# Reading an antibody interface on a winged helix-turn-helix regulator

The starting design is an antibody Fv that sits against a mostly helical surface of a winged helix-turn-helix transcriptional regulator from the Terrabacteria group.

Target: MPKRQDDVLSGVLNDVLADKIIEVIQNDPKITQVELVKILNIPYRSLQRKMDEMKDSGRIERIGGKRYGHWKINE

Starting design: VH: EVQLVESGGGLVQPGGSLRLSCAASGFIILIDDVHWVRQSPGKGLEWVARILAIFGLIRYADSVKGRFTISADTSKNTAYLQMNSLRAEDTAIYYCSRQPRGPGPYLDYWGQGTLVTVSS VL: DIQMTQSPILLSASVGDRVTITCRASQDINNRLAWYQQRTNGSPRLLIYSTNKLHSGVPSRFSGSRSGTDFTLTISSLQPEDIADYYCQQYNRWPLTFGAGTKVEIK

Predicted complex (target, then binder):
Amino acid sequence: MPKRQDDVLSGVLNDVLADKIIEVIQNDPKITQVELVKILNIPYRSLQRKMDEMKDSGRIERIGGKRYGHWKINE
Amino acid sequence: EVQLVESGGGLVQPGGSLRLSCAASGFIILIDDVHWVRQSPGKGLEWVARILAIFGLIRYADSVKGRFTISADTSKNTAYLQMNSLRAEDTAIYYCSRQPRGPGPYLDYWGQGTLVTVSS
Amino acid sequence: DIQMTQSPILLSASVGDRVTITCRASQDINNRLAWYQQRTNGSPRLLIYSTNKLHSGVPSRFSGSRSGTDFTLTISSLQPEDIADYYCQQYNRWPLTFGAGTKVEIK
């Protein structure tokens, strides 16, 4: 049994998700959350919650409105 | 210790197929990106493909799209590059490499490489 | 695709010399630039990421800097073990692209 993979999934998904959100935004700053859900193949609510956390911590920022804005990475 | 070991290179005729393997140890390919990068005297280092298995994130260089397929067997901690419709310009040393956690994709560990020669 | 133009192609220097290698990006890549070393018959080895951050185990004589789209790798005091080819790589946009390389040799 590959116990390492199960342990890794339970403990690490949140960090990997944040890294990939940054990577996708870096390549396409105008990407919408709907498009990002399709790329990452995760539940919309999970993406929304994670991006809200990242906005609250200042790692990302929405510039402009939902329709015509873009993401800024603060690092 | 992080290691990547490529295998499966060899001599193949144009139009032929070859499957490369990248056996990883010291990290889990389910959650860390694995890349293929090739090197030839004429073109230097050329990025070929990326996979991140946990999210099914796959990308290819335009020069190999439709001909090459990257995949992973997470139970064996091994990535693969299936190369079909090979051409002389695909002749290169093929490396697999790891993209570390964090903002990437820069490549922190590389295997020893495996030589692919496409020649009549 | 972002083109990375690396210069010089060949650099001859003496042990102890300060060595500078330049890489120019064809468009803005922010700080998303890495440097690799490749010795004869070896694989690429990461030296620097994010323009100026030293990878673990890399000697402090290596450093990186940026002015706009011009990026520089500096070896403050060249050592015999630094004989190698050096490559820059941008990771701001897909596809990842590399410079053509700089061969460093000892006079």

Numbering is sequential along each chain. Antibody residues are marked HC (heavy chain) or LC (light chain), and unmarked residues belong to the target.

HC F55 and HC L57 cover a hydrophobic patch formed by L13, V16, L17, I39 and L40. Beside it, salt bridges join HC D33 to K20, HC R50 to E23, and HC R101 to D19. The light chain meets Q26 and N27.

All structures and binding changes here come from computational prediction, not measurement. Each mutant is built on and compared with the incumbent, the best design so far.

## 1. HC G102R/LC R93V

What happens when one loop gains an arginine and another loses one?

Result: The mutant ranks far worse. HC R102 forms a salt bridge with D19 but approaches the like-charged target R59, and HC R101 loses its bridge. LC V93 keeps little of the packing against N27. Either mutation could be responsible.

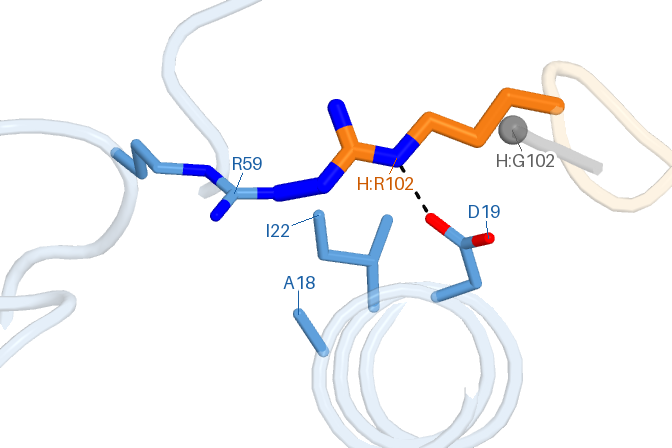
HC G102R near D19 and R59, with the old residue gray, the new one orange and target residues blue. Throughout, dashed lines are the polar contacts of just the one model drawn; only those that persist from model to model count as bonds in the text.

## 2. LC W94T

How does threonine compare with tryptophan beside N27?

Result: Predicted affinity decreases. The backbone hydrogen bond to N27 survives, but the packing disappears. HC L57 also loses contact with K20, and HC R101 with V16 and D19, so the cost may be partly indirect.

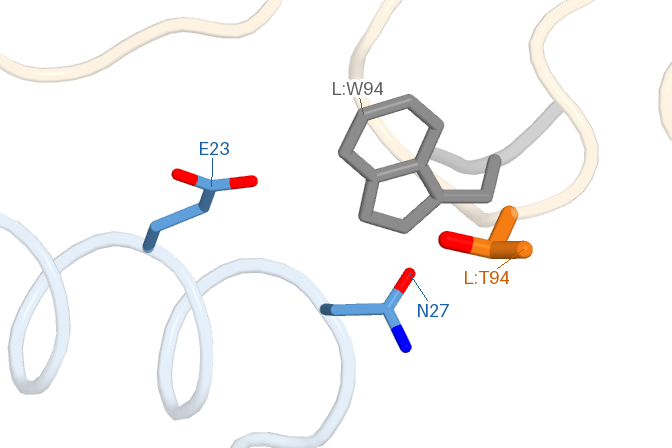
LC W94T beside E23 and N27.

## 3. HC R101W

What does an aromatic side chain do at this CDR-H3 position?

Result: It is predicted to be strongly deleterious. Arginine lies against V16 and pairs with D19, whereas the mutant cannot be placed reliably. A rigid, bulky ring may fit poorly here.

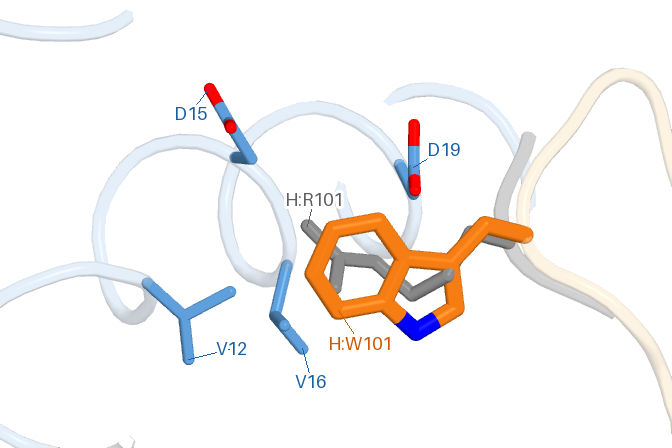
HC R101W overlaid on the earlier pose, near V16 and D19.

## 4. HC I28V/HC L52F

What follows from trimming one hydrophobic residue and enlarging another?

Result: The pair is predicted to be neutral. HC position 28 makes no persistent contact either way. HC F52 retains leucine's packing against K20 and reaches V16, without evident benefit.

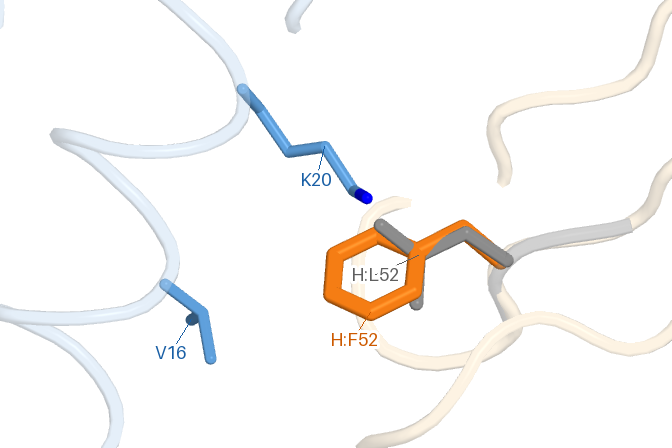
HC L52F beside V16 and K20.

## 5. HC I54V/HC G56M

How does CDR-H2 respond to valine for isoleucine and methionine for glycine?

Result: Predicted affinity increases, and both mutations enter the incumbent. HC V54 grazes L13 and V16 as isoleucine does, and HC position 56 still lacks a stable contact, leaving the gain unexplained. It comes despite the loss of the HC R101 bridge to D19.

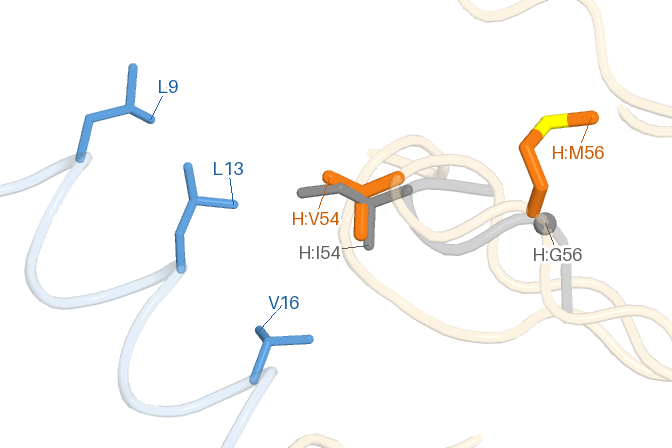
HC I54V/HC G56M with L9, L13 and V16.

## 6. HC I31L

Does side-chain branching matter at the edge of the hydrophobic patch?

Result: The ranking hardly moves. Both isomers brush V12, L13 and V16, and leucine adds only a faint touch on L9.

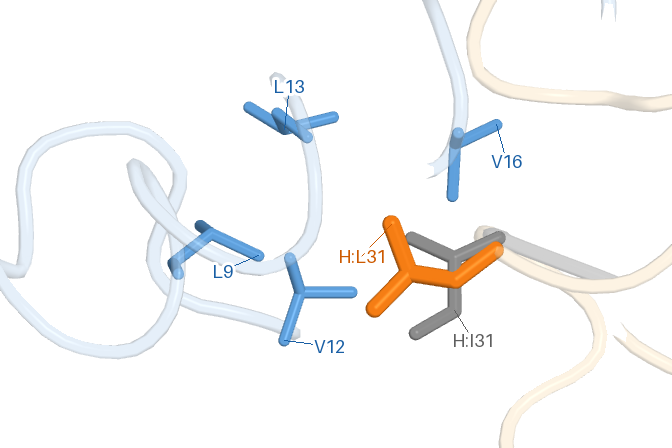
HC I31L near L9, V12, L13 and V16.

## 7. HC D33F/HC F55L

What if phenylalanine arrives at one position and leaves another?

Result: The pair is predicted to destabilize the complex severely, and no dependable pose emerges. It removes both the charge that pairs with K20 and the ring covering V16, L17 and I42. Their effects cannot be separated.

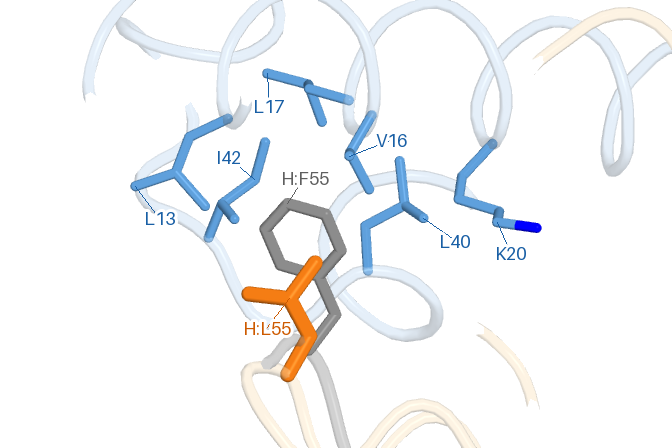
HC F55L overlaid on the earlier pose, near V16, L17 and I42.

## 8. HC R101L

With HC R101 now simply resting against V16, how does leucine fare there?

Result: It ranks far worse, with no trustworthy placement. The incumbent already lacks the D19 bridge, so that contact cannot explain the drop. Arginine's reach or overall charge may matter.

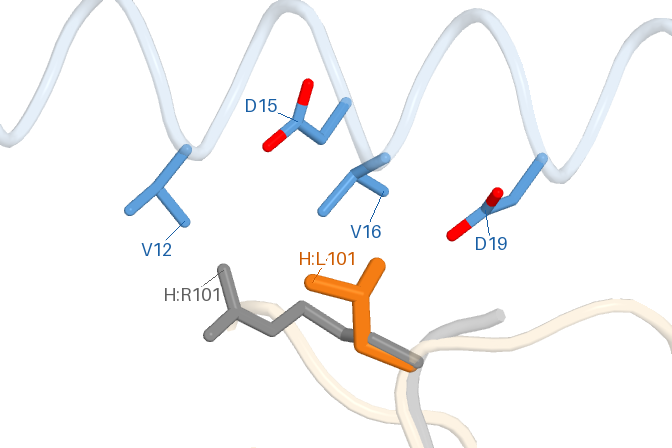
HC R101L superimposed on the earlier pose, near V16 and D19.

## 9. LC R32G

What is the effect of removing this CDR-L1 side chain?

Result: The mutation is predicted to be deleterious. Arginine lies against Q26, hydrogen-bonds to it and pairs with E75. Glycine supplies none of these contacts.

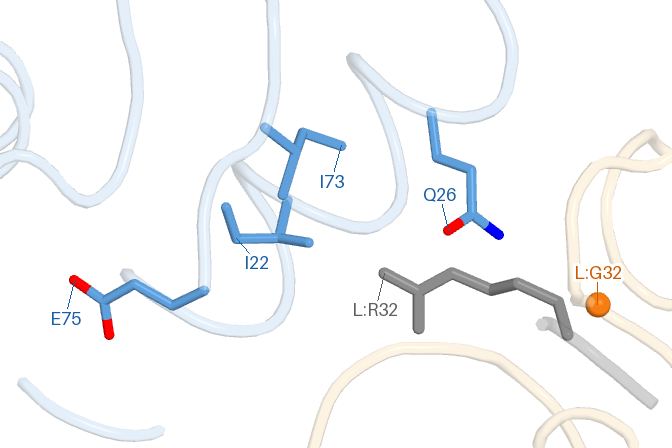
LC R32G with Q26 and E75.

## 10. LC R93W

How does tryptophan serve in place of arginine in CDR-L3?

Result: Predicted affinity decreases sharply. The hydrogen bond to the Q26 backbone disappears, and the ring only skims N27. A flexible hydrogen-bond donor seems better suited to this polar edge.

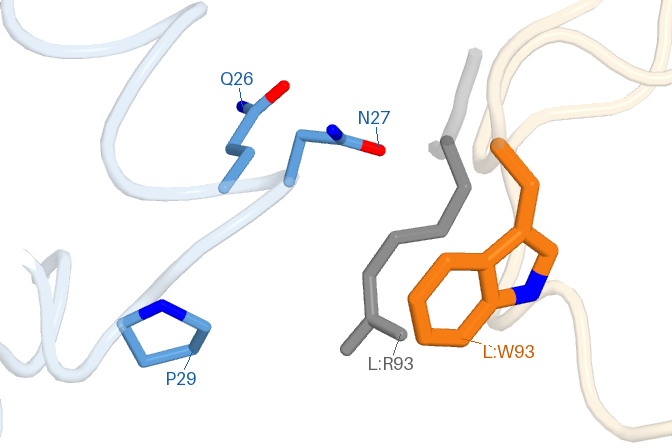
LC R93W near Q26, N27 and P29.

## 11. LC N92F

What about an aromatic residue one position earlier?

Result: This mutant ranks about level with the incumbent. Asparagine only brushes Q26 and N27, while phenylalanine rests against Q26, and HC F55 gains a backbone hydrogen bond to N41. Extra contacts need not improve a design.

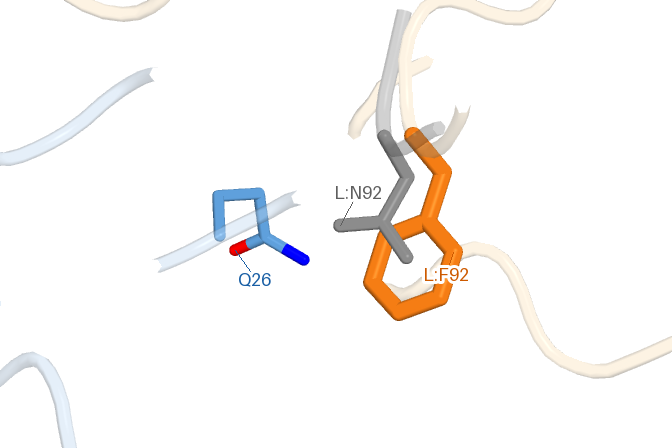
LC N92F beside Q26.

## 12. HC L57K

What does lysine do at this CDR-H2 position?

Result: It is predicted to be highly destabilizing. Leucine nestles against K20, I39 and L40, but the mutant has no reliable pose. A positive charge among hydrophobic groups and beside K20 is plausibly costly.

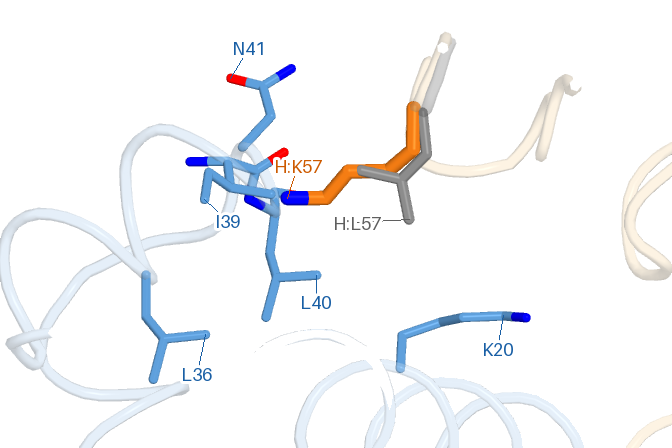
HC L57K overlaid on the earlier pose, near K20, I39 and L40.

## 13. LC R32N

How does a short amide compare with arginine opposite Q26?

Result: Predicted affinity is essentially unchanged. Asparagine keeps the Q26 hydrogen bond without the packing or the E75 bridge, while HC V54 gains packing against L13. Taken with glycine's outcome, this suggests that the hydrogen bond is the useful part.

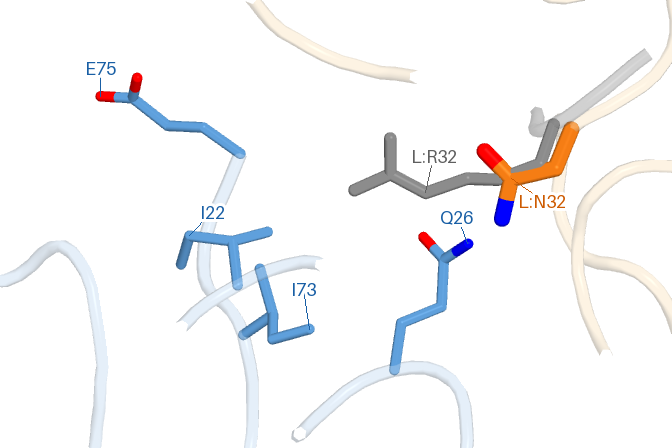
LC R32N with Q26 and E75.

## 14. HC L57Y

What happens when tyrosine replaces the leucine facing I39 and L40?

Result: The mutant ranks better and becomes the incumbent. Tyrosine preserves leucine's contacts, reaches V24 and hydrogen-bonds to E23. Its ring and hydroxyl appear to suit this boundary between hydrophobic and charged surface. Elsewhere, HC F55 gains a backbone hydrogen bond to N41, and HC P105 meets E23.

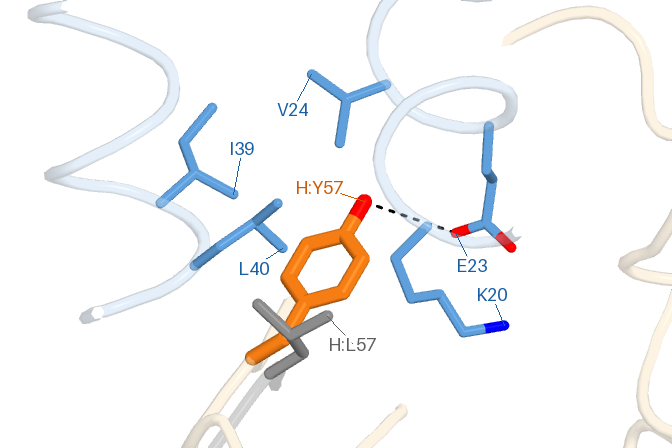
HC L57Y among K20, E23, V24, I39 and L40.

## 15. HC R101Y/LC R32S

What if two arginines give way to hydroxyl-bearing residues?

Result: Predicted affinity falls steeply. In the incumbent, HC R101 contacts V16 and LC R32 engages Q26 and E75, but the mutant's placement is uncertain. Earlier mutants cast suspicion on HC R101Y, though this pair cannot isolate it.

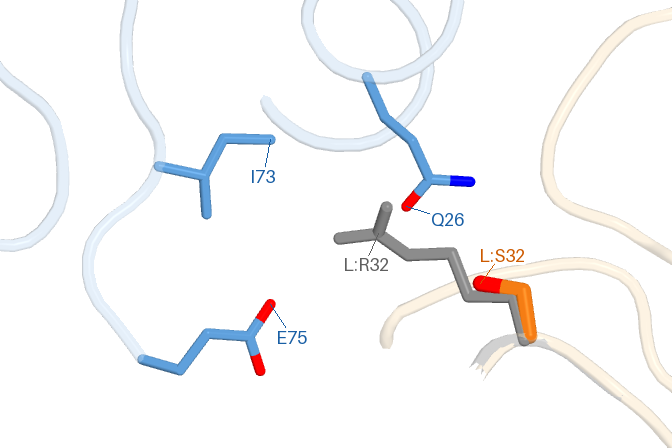
LC R32S superimposed on the earlier pose, near Q26 and E75.

## 16. HC V54Q

How does a longer, polar side chain fare beside L13?

Result: It is predicted to be strongly deleterious. Glutamine contacts L13 more fully than valine does, but its amide may suit that nonpolar surface poorly. Although HC R101 gains contact with V12, the links from HC F55 to N41, HC P105 to E23 and LC R32 to E75 disappear.

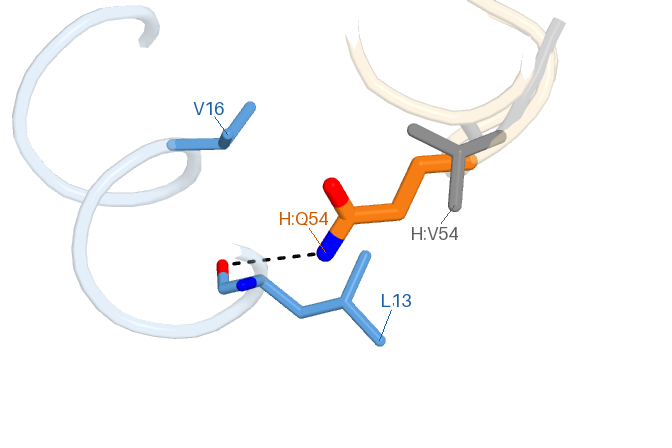
HC V54Q beside L13 and V16.

## 17. HC G104T

What comes of giving this CDR-H3 glycine a branched side chain?

Result: The mutation is predicted to be beneficial and joins the incumbent. Glycine has no lasting contact here, and threonine only grazes E23, so loop reshaping is a plausible cause. The HC G102 backbone hydrogen bond moves from D19 to K20, and HC P103 settles against D19. Meanwhile, HC P105 releases E23 and LC Y91 loses its bond to Q26.

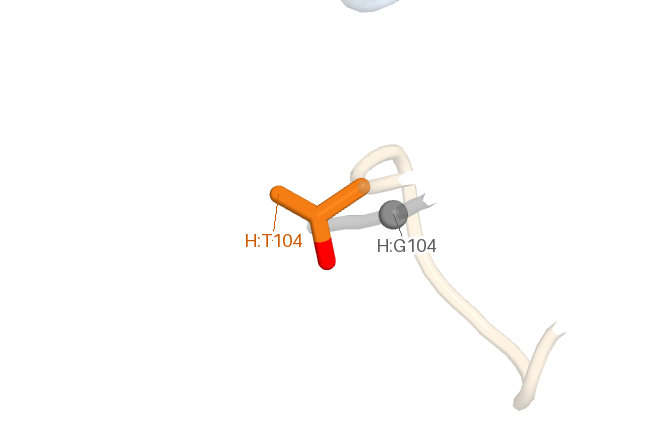
HC G104T, with no target residue close enough to be drawn.

## 18. LC W94S

What does serine do in place of the CDR-L3 tryptophan?

Result: It is predicted to be neutral, and the incumbent stays. The backbone hydrogen bond to N27 persists without the packing, while HC Y57 and HC G102 lose some contacts. The ring seems dispensable in this background, and the contacts do not clearly explain why threonine fares worse in the earlier one.

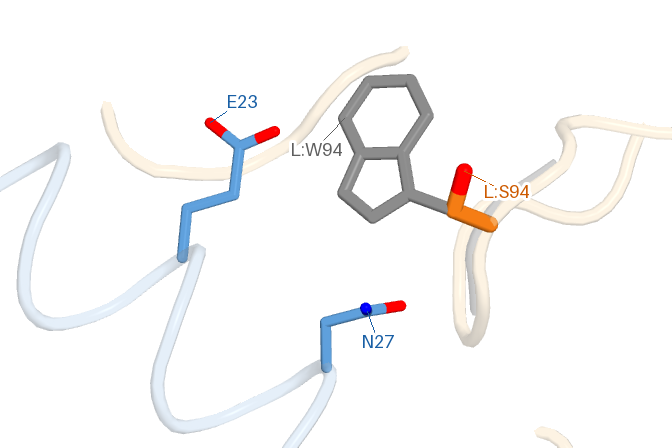
LC W94S beside E23 and N27.

## What this target wants

The best design carries HC I54V/HC G56M/HC L57Y/HC G104T. It ranks far better than the start, and its interface is predicted with confidence.

Best design: VH: EVQLVESGGGLVQPGGSLRLSCAASGFIILIDDVHWVRQSPGKGLEWVARILAVFMYIRYADSVKGRFTISADTSKNTAYLQMNSLRAEDTAIYYCSRQPRGPTPYLDYWGQGTLVTVSS VL: DIQMTQSPILLSASVGDRVTITCRASQDINNRLAWYQQRTNGSPRLLIYSTNKLHSGVPSRFSGSRSGTDFTLTISSLQPEDIADYYCQQYNRWPLTFGAGTKVEIK

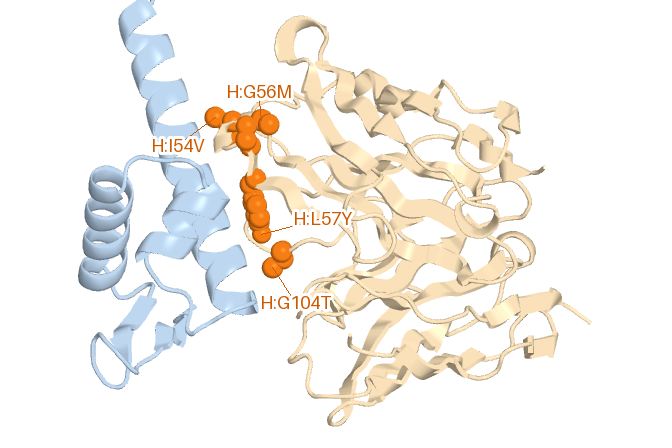
The whole final complex, with the target pale blue, the binder pale orange and the mutated side chains as orange spheres.

The predictions favor a hydrophobic CDR-H2, with HC V54 against L13 and HC F55 over V16, L17, L40 and I42. HC Y57 combines packing with a hydrogen bond to E23. HC V54 and HC M56 are supported only as a pair. Alongside them, HC D33 and HC R50 complement the charges of K20 and E23, although neither is tested alone.

In CDR-H3, the predictions favor HC T104 and keeping HC R101, even though that arginine makes no steady contact in the final model. At the polar edge around Q26 and N27, they favor a hydrogen-bonding side chain at LC position 32 and arginine at LC position 93.

They argue against lysine at HC position 57, glutamine at HC position 54, glycine at LC position 32, and hydrophobic replacements for HC R101 or LC R93. Extra aromatic packing at HC position 52 or LC position 92 brings no evident gain in predicted affinity.